# Exploring a nanobody's interface with an anti-sigma factor antagonist

The starting design is a 123-residue nanobody that lays its CDR3 loop along the N-terminal strand of its target, an anti-sigma factor antagonist from Propionibacteriales. The structures and the effect of each mutation all come from computation, not measurement.

Target sequence: MNELAEVEAADLDNVRVVRVSGEIDLSNAHDVLESIGEAVRSGATAIVVDLSGVTFLDSSGISMLFRLHERIGYSRQELRLVVPLASPIRRVLELTRISDVIPLHESLDG

Starting nanobody: EVQLLESGGGEVQPGGSLRLSCAASGFTSEVVQESWYRQAPGKQREWVSTIYKDGTIYYAESVKGRFTISRDNAKNTLYLQMSSLRAEDTAVYYCARNFKRKTGGLIKLYRVWGQGTLVTVKP

Predicted complex (target, then binder):
Amino acid sequence: MNELAEVEAADLDNVRVVRVSGEIDLSNAHDVLESIGEAVRSGATAIVVDLSGVTFLDSSGISMLFRLHERIGYSRQELRLVVPLASPIRRVLELTRISDVIPLHESLDG
Amino acid sequence: EVQLLESGGGEVQPGGSLRLSCAASGFTSEVVQESWYRQAPGKQREWVSTIYKDGTIYYAESVKGRFTISRDNAKNTLYLQMSSLRAEDTAVYYCARNFKRKTGGLIKLYRVWGQGTLVTVKP
């Protein structure tokens, strides 16, 4: 039995923060998406997905983030991502230009 | 803990068929998906097919139309019906089960692998 990823949610002020840690690839990207969806509170106006604990992200994970953006938009909520500058996944996110679609922040503290 | 045991592998001629089975045993957590993977000698493990909890099914392009994934929930068994087999389908086939555990606001995602069953398609 191998733990692939964790999803944990908390409220910070008026924002729902969903922290994801571990590795995201083809084998679990769908499961991570569904787990984030379970963690999202429908009454929150802003959802922050904190990726600071994510150590690996491939094209399946990128696709998952775009699908999450679509789902959050249907709920009339706003999605932001937290990815520290030192994160091993920062470069892949920049290469996909995901910030053209989803705001990308270095930390929870703006 | 969940254990997975594959069976049904063997040697077949090109164009032949095999049905692989994957029996699960052990304690039950919320299963979120079940999958088949394969690994040919000297190659990386490759995804073949997934069936999700809600019944949604996906296939790798290389097997689409030839392989069918299914499950029997009463027997806790996953199947892969393979037809029109080709030499490039020769591999050790593995089943995998992804499941989750929830504790308060924490969701942990896990995977268990089977031991593998060899499929050989003769040249």
């Amino acid at each position: 039995m191998n733990e692939l990823a964790e999803v944990e949610a908390a409220d910070l002020d008026n924002v729902r923060v969903v922290r994801v840690s571990g590795e995201i690839d083809l084998s679990n990207a769908h499961d991570v998406l569904e787990s984030i969806g379970e963690a999202v509170r429908s009454g929150a106006t802003a959802i922050v997905v904190d990726l600071s604990g994510v150590t690996f992200l491939d094209s399946s994970g990128i696709s998952m983030l775009f699908r999450l953006h679509e789902r959050i938009g249907y709920s009339r909520q706003e999605l932001r991502l937290v990815v520290p500058l030192a994160s091993p996944i920062r470069r892949v996110l920049e290469l996909t230009r995901i910030s053209d679609v989803i705001p990308l922040h270095e930390s929870l503290d703006g | 803990e969940v254990q997975l045991l594959e069976s049904g592998g063997g040697e077949v001629q090109p164009g032949g068929s095999l049905r692989l089975s994957c029996a699960a045993s052990g304690f039950t957590s919320e299963v979120v998906q079940e999958s088949w993977y394969r690994q040919a000698p000297g190659k990386q493990r490759e995804w073949v097919s997934t069936i999700y909890k809600d019944g949604t099914i996906y296939y790798a392009e290389s097997v689409k139309g030839r392989f069918t994934i299914s499950r029997d929930n009463a027997k806790n068994t996953l199947y892969l019906q393979m037809s029109s087999l080709r030499a490039e389908d020769t591999a050790v086939y593995y089943c995998a089960r992804n499941f989750k555990r929830k504790t308060g606001g924490l969701i942990k995602l896990y995977r268990v692998w089977g031991q593998g069953t060899l499929v050989t398609v003769k040249p």

Numbering runs sequentially along each chain, with no antibody scheme. Binder residues G105, I107, L109 and R111 form backbone hydrogen bonds with the target strand from N2 to A9. Alongside, binder Q33 and N98 hydrogen-bond to target S27, in a loop, and D31, in the helix that follows. On that helix, target H30 meets binder Y52, and target E38 forms salt bridges with binder K100 and K102.

Each candidate is compared with the template, meaning the best design so far.

## F27Y

The predicted outcome of F27Y is no real change in binding. Neither ring makes steady contact with the target from this CDR1 position, so the added hydroxyl probably has nothing to engage. The template keeps F27.

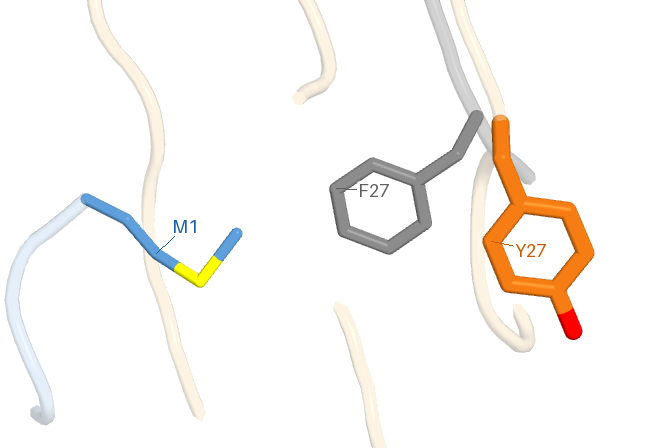
F27Y, with the old side chain in gray, the new one in orange and target M1 in blue. In every panel, a dashed line is a polar contact in that particular model; only those that persist from model to model count as bonds in the text.

## G105L

The G105L variant is predicted to bind better. Glycine at this CDR3 position offers only a backbone hydrogen bond to target A9. Leucine preserves that bond and also rests against the alanine, and this small nonpolar contact at the end of the strand plausibly explains the gain. G105L enters the template.

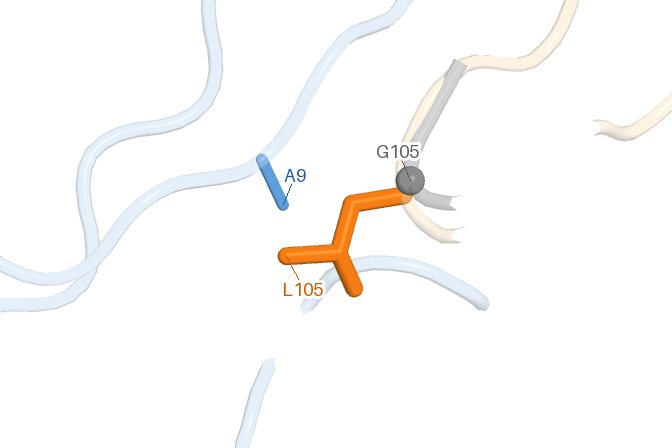
G105L beside target A9.

## Y52Q

With Y52Q, the nanobody is expected to bind worse. Both side chains touch target H30 from CDR2, and binder R111 even gains a hydrogen bond to target S27. A flexible amide may simply be a poorer partner for histidine than a broad aromatic ring. Y52 stays.

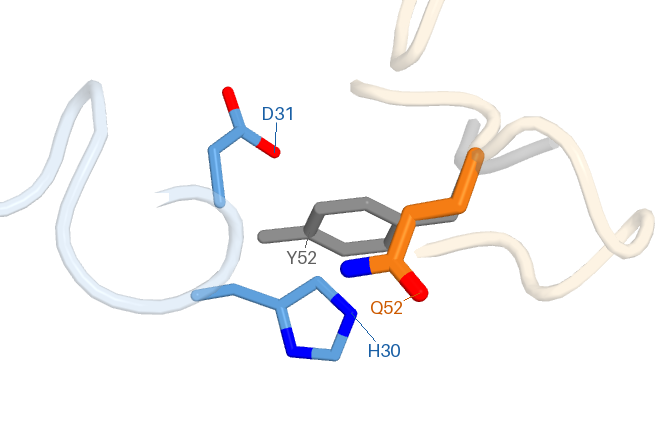
Y52Q with target H30 and D31.

## R111K

Relative to the template, R111K weakens the predicted association. In CDR3, arginine lies against target L4 and S27 and hydrogen-bonds to the S27 backbone. Lysine retains the L4 contact and the backbone pairing with target N2, but lets go of S27. Whether or not that loss is the cause, positive charge alone appears insufficient, and R111 remains.

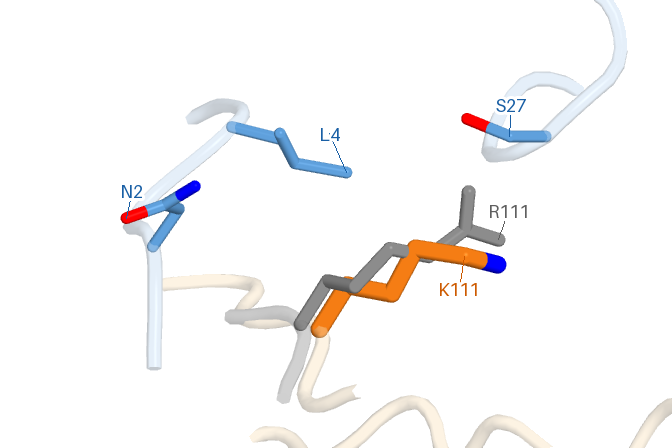
R111K with target N2, L4 and S27.

## I107L

I107L, within CDR3, strongly disfavors predicted binding. Isoleucine pairs its backbone with target V7 while its side chain meets S35 and E38 on the target helix. The leucine variant cannot be placed reliably on the target, leaving no contacts to compare. Isoleucine's branch near the backbone suits strands, so moving it may disturb both pairing and fit. The template keeps I107.

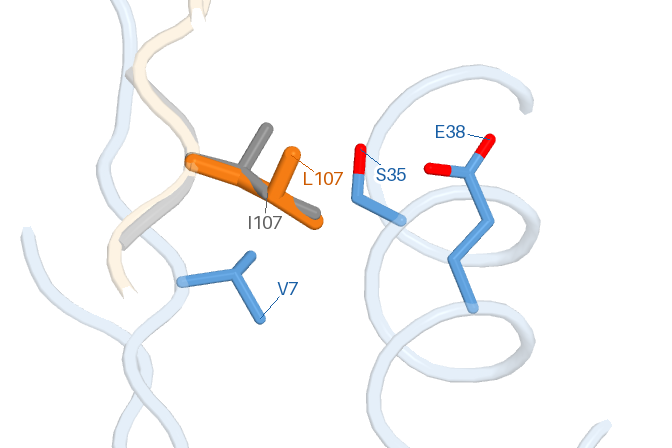
I107L with target V7, S35 and E38.

## N98R

N98R seems to hurt binding badly in the prediction. This CDR3 asparagine hydrogen-bonds to target D31 and the backbone of target S27, whereas the arginine variant has no dependable binding arrangement. A positive charge looks attractive beside an aspartate, but arginine may be too long for the space. N98 is retained.

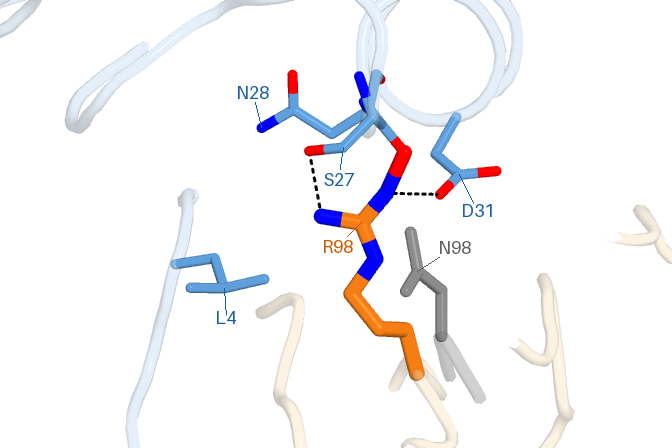
N98R with target L4, S27, N28 and D31.

## S29Y

The computed outcome of S29Y is a gain in binding. Serine at this CDR1 position has no lasting contact with the target, while tyrosine reaches target M1. Aromatic rings sit well against methionine, which may account for the improvement. S29Y joins G105L in the template.

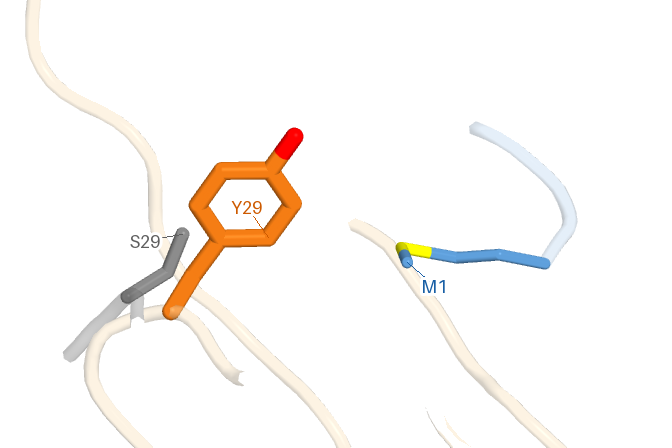
S29Y beside target M1.

## L109M

The L109M variant is predicted to bind worse. This CDR3 leucine forms backbone bonds with target L4 and A5, and nestles against target A5, D31 and V32, between strand and helix. Methionine keeps all of that and also touches target E6, V7 and S35. The wider reach does not explain the loss, though a flexible chain may fit less snugly than leucine. L109 stays.

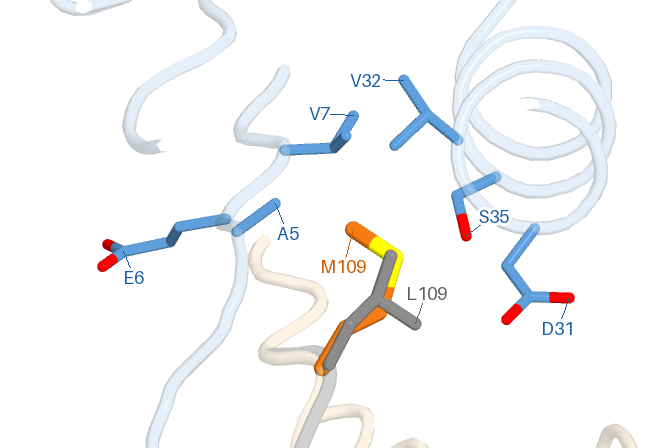
L109M with target A5, E6, V7, D31, V32 and S35.

## L109V

With L109V, the nanobody is expected to bind far worse. No trustworthy complex emerges for this candidate. Valine is hydrophobic but shorter than leucine, and may fail to span the space from target A5 to D31 and V32. The template is unchanged.

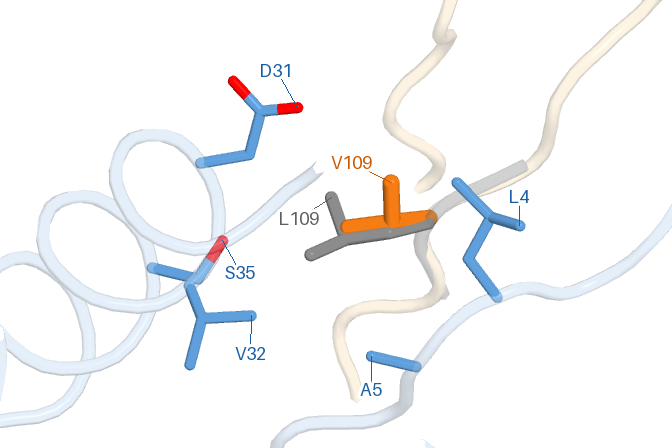
L109V with target L4, A5, D31, V32 and S35.

## Q33S

Compared with the template, Q33S greatly weakens the modelled association. From CDR1, glutamine lies against target D31 and hydrogen-bonds to both it and the target's S27 backbone. The serine variant's placement is uncertain, but its short side chain probably cannot bridge those partners. Q33 remains.

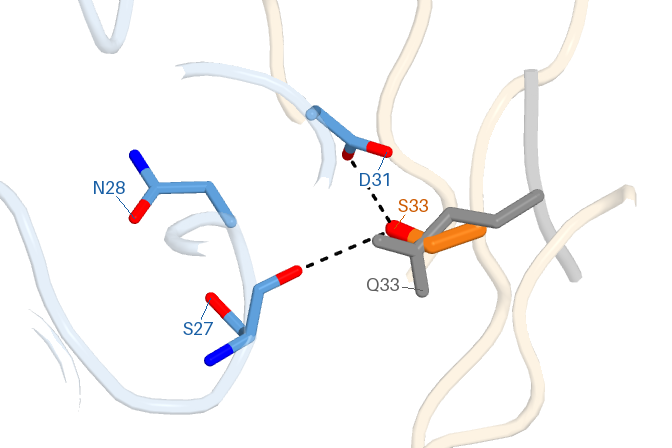
Q33S with target S27, N28 and D31.

## Y110F

Y110F, within CDR3, has a neutral influence on predicted binding. Tyrosine touches target M1, N2 and E3, and phenylalanine still covers M1 and E3. The ring seems to do the useful work, with little help from the hydroxyl. The template keeps Y110.

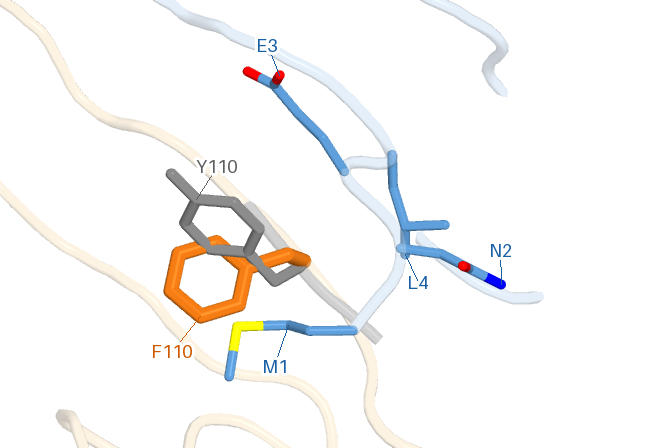
Y110F with target M1, N2, E3 and L4.

## N98L

N98L appears to do serious harm to computed binding. Leucine touches target N28 and D31 but cannot make asparagine's hydrogen bonds to S27 and D31. Nearby, binder Q33 stops packing against target D31, although binder R111 gains a hydrogen bond to target S27. Together with N98R, this suggests the site needs a side chain that is both compact and polar. N98 stays.

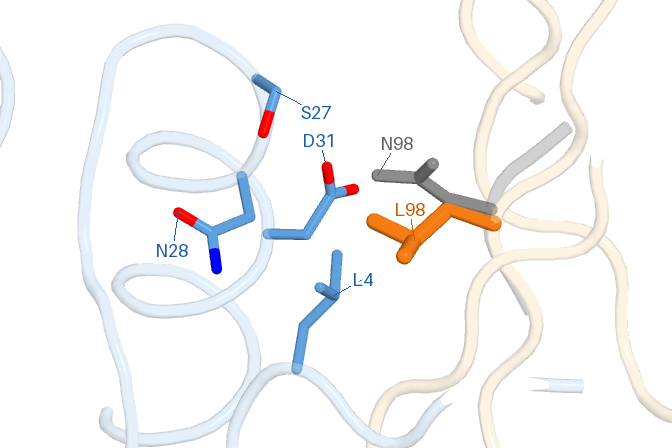
N98L with target L4, S27, N28 and D31.

## F99L

The predicted result of F99L is a gain in binding. Phenylalanine at this CDR3 position rests on target M1, while leucine only grazes it, so the contacts do not explain the improvement. F99L is carried forward with S29Y and G105L.

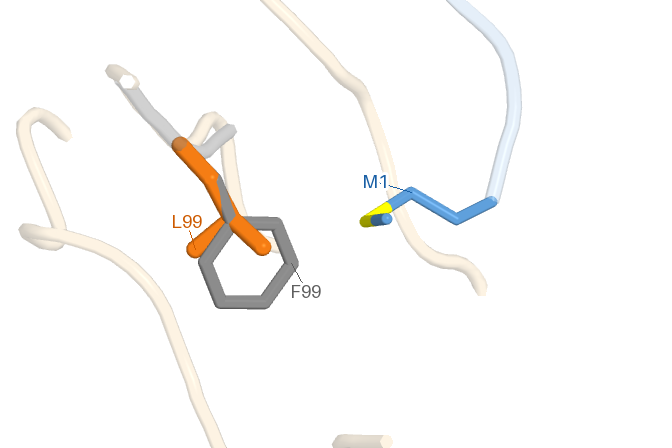
F99L with target M1.

## R111H

The R111H variant is expected to bind worse. Both residues pair with the backbone of target N2 and touch target L4, leaving no obvious cause. Arginine has no steady contact with target S27 in this template, so that contact cannot be the whole reason it outperforms lysine and histidine. R111 is retained.

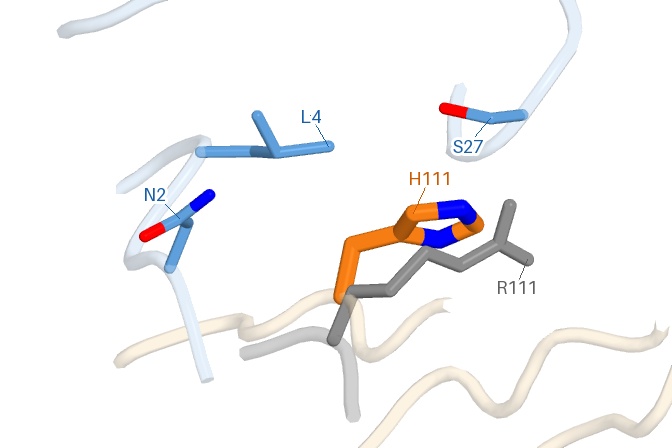
R111H with target N2, L4 and S27.

## Y29F

With Y29F, the nanobody is predicted to bind about equally well. Either ring reaches target M1 from CDR1, suggesting that the advantage over serine comes from the ring's surface and does not need the hydroxyl. Y29 stays in the template.

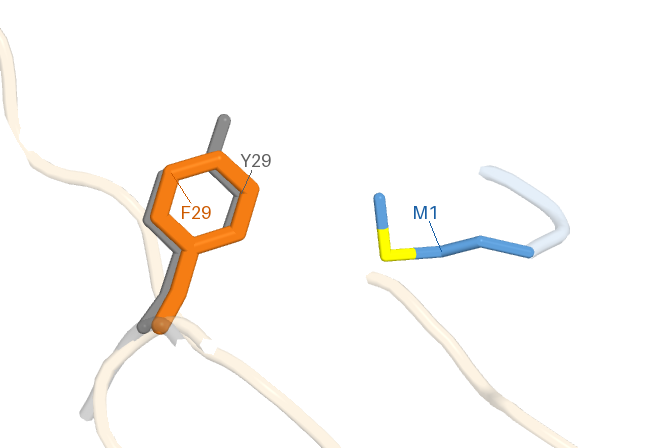
Y29F beside target M1.

## L109F

Relative to the template, L109F sharply weakens the predicted association. Leucine's seat against target A5, D31 and V32 gives way to a complex too uncertain to interpret. The ring may be too bulky, and with methionine and valine also falling short, the site appears selective for leucine's shape. L109 remains.

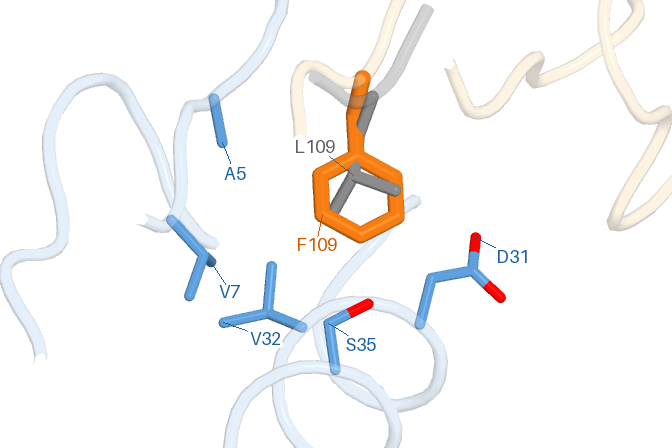
L109F with target A5, V7, D31, V32 and S35.

## I107S

I107S, in the strand-pairing part of CDR3, disfavors computed binding. Serine holds the backbone bond to target V7 but loses the contacts with target S35 and E38. The penalty is smaller than for leucine, so a poorly fitting side chain may cost more here than a small one. The template keeps I107.

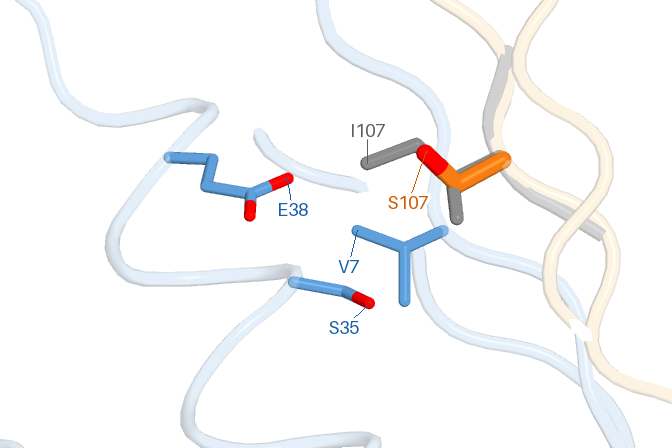
I107S with target V7, S35 and E38.

## Y52T

Y52T seems to hurt predicted binding severely. Tyrosine leans on target H30, whereas threonine makes no consistent contact with the target. Glutamine, which still reaches H30, loses less, suggesting that reach matters and an aromatic face adds to it. Y52 stays.

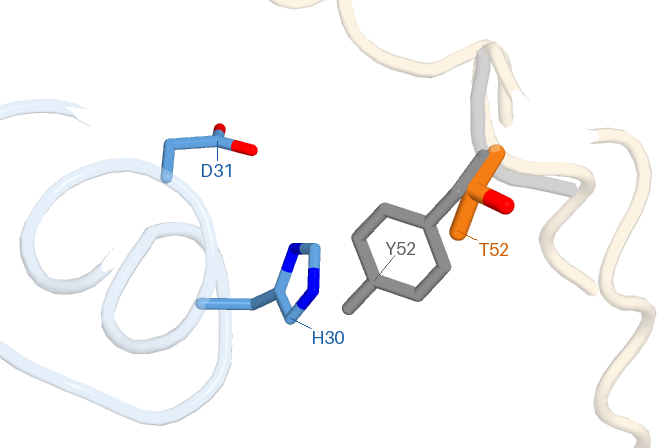
Y52T with target H30 and D31.

## The final design: S29Y+F99L+G105L

The best design in the series carries S29Y+F99L+G105L. It is predicted to bind far better than the starting nanobody, and its interface is modelled with confidence.

Final nanobody: EVQLLESGGGEVQPGGSLRLSCAASGFTYEVVQESWYRQAPGKQREWVSTIYKDGTIYYAESVKGRFTISRDNAKNTLYLQMSSLRAEDTAVYYCARNLKRKTGLLIKLYRVWGQGTLVTVKP

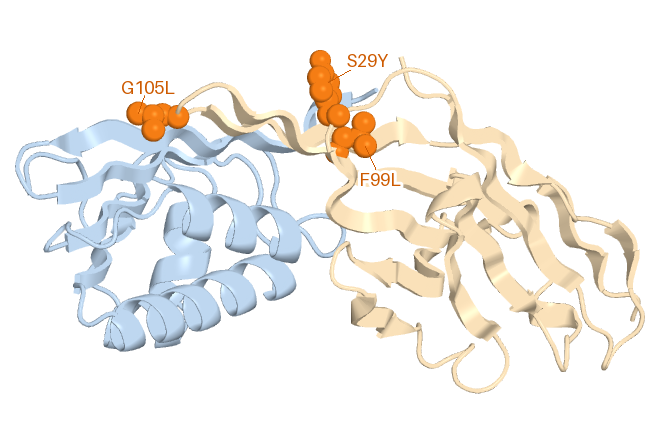
The final complex, with the target in pale blue, the binder in pale orange and the S29Y+F99L+G105L side chains as orange spheres.

## What this target wants from a binder

The predictions favor a CDR3 that pairs with the target's first strand through the backbones of binder positions 105, 107, 109 and 111. Side-chain identity matters along this stretch: leucine at 105 to cover target A9, isoleucine at 107 against the helix, leucine at 109 between strand and helix, and arginine at 111 beside target L4.

Around it, they favor the amides of binder Q33 and N98 for hydrogen bonds to target S27 and D31, and tyrosine at 52 against target H30. Either tyrosine or phenylalanine serves at binder positions 29 and 110, next to target M1, while leucine is preferred to phenylalanine at 99. Salt bridges from binder K100 and K102 to target E38, and from binder K108 to target E6, are present in the final design, but no candidate tests them.

The changes with the largest predicted costs are leucine at binder position 107, valine or phenylalanine at 109, arginine or leucine at 98, serine at 33 and threonine at 52. Avoid these, and be wary of assuming that a similar side chain is a safe swap or that more contacts mean stronger predicted binding.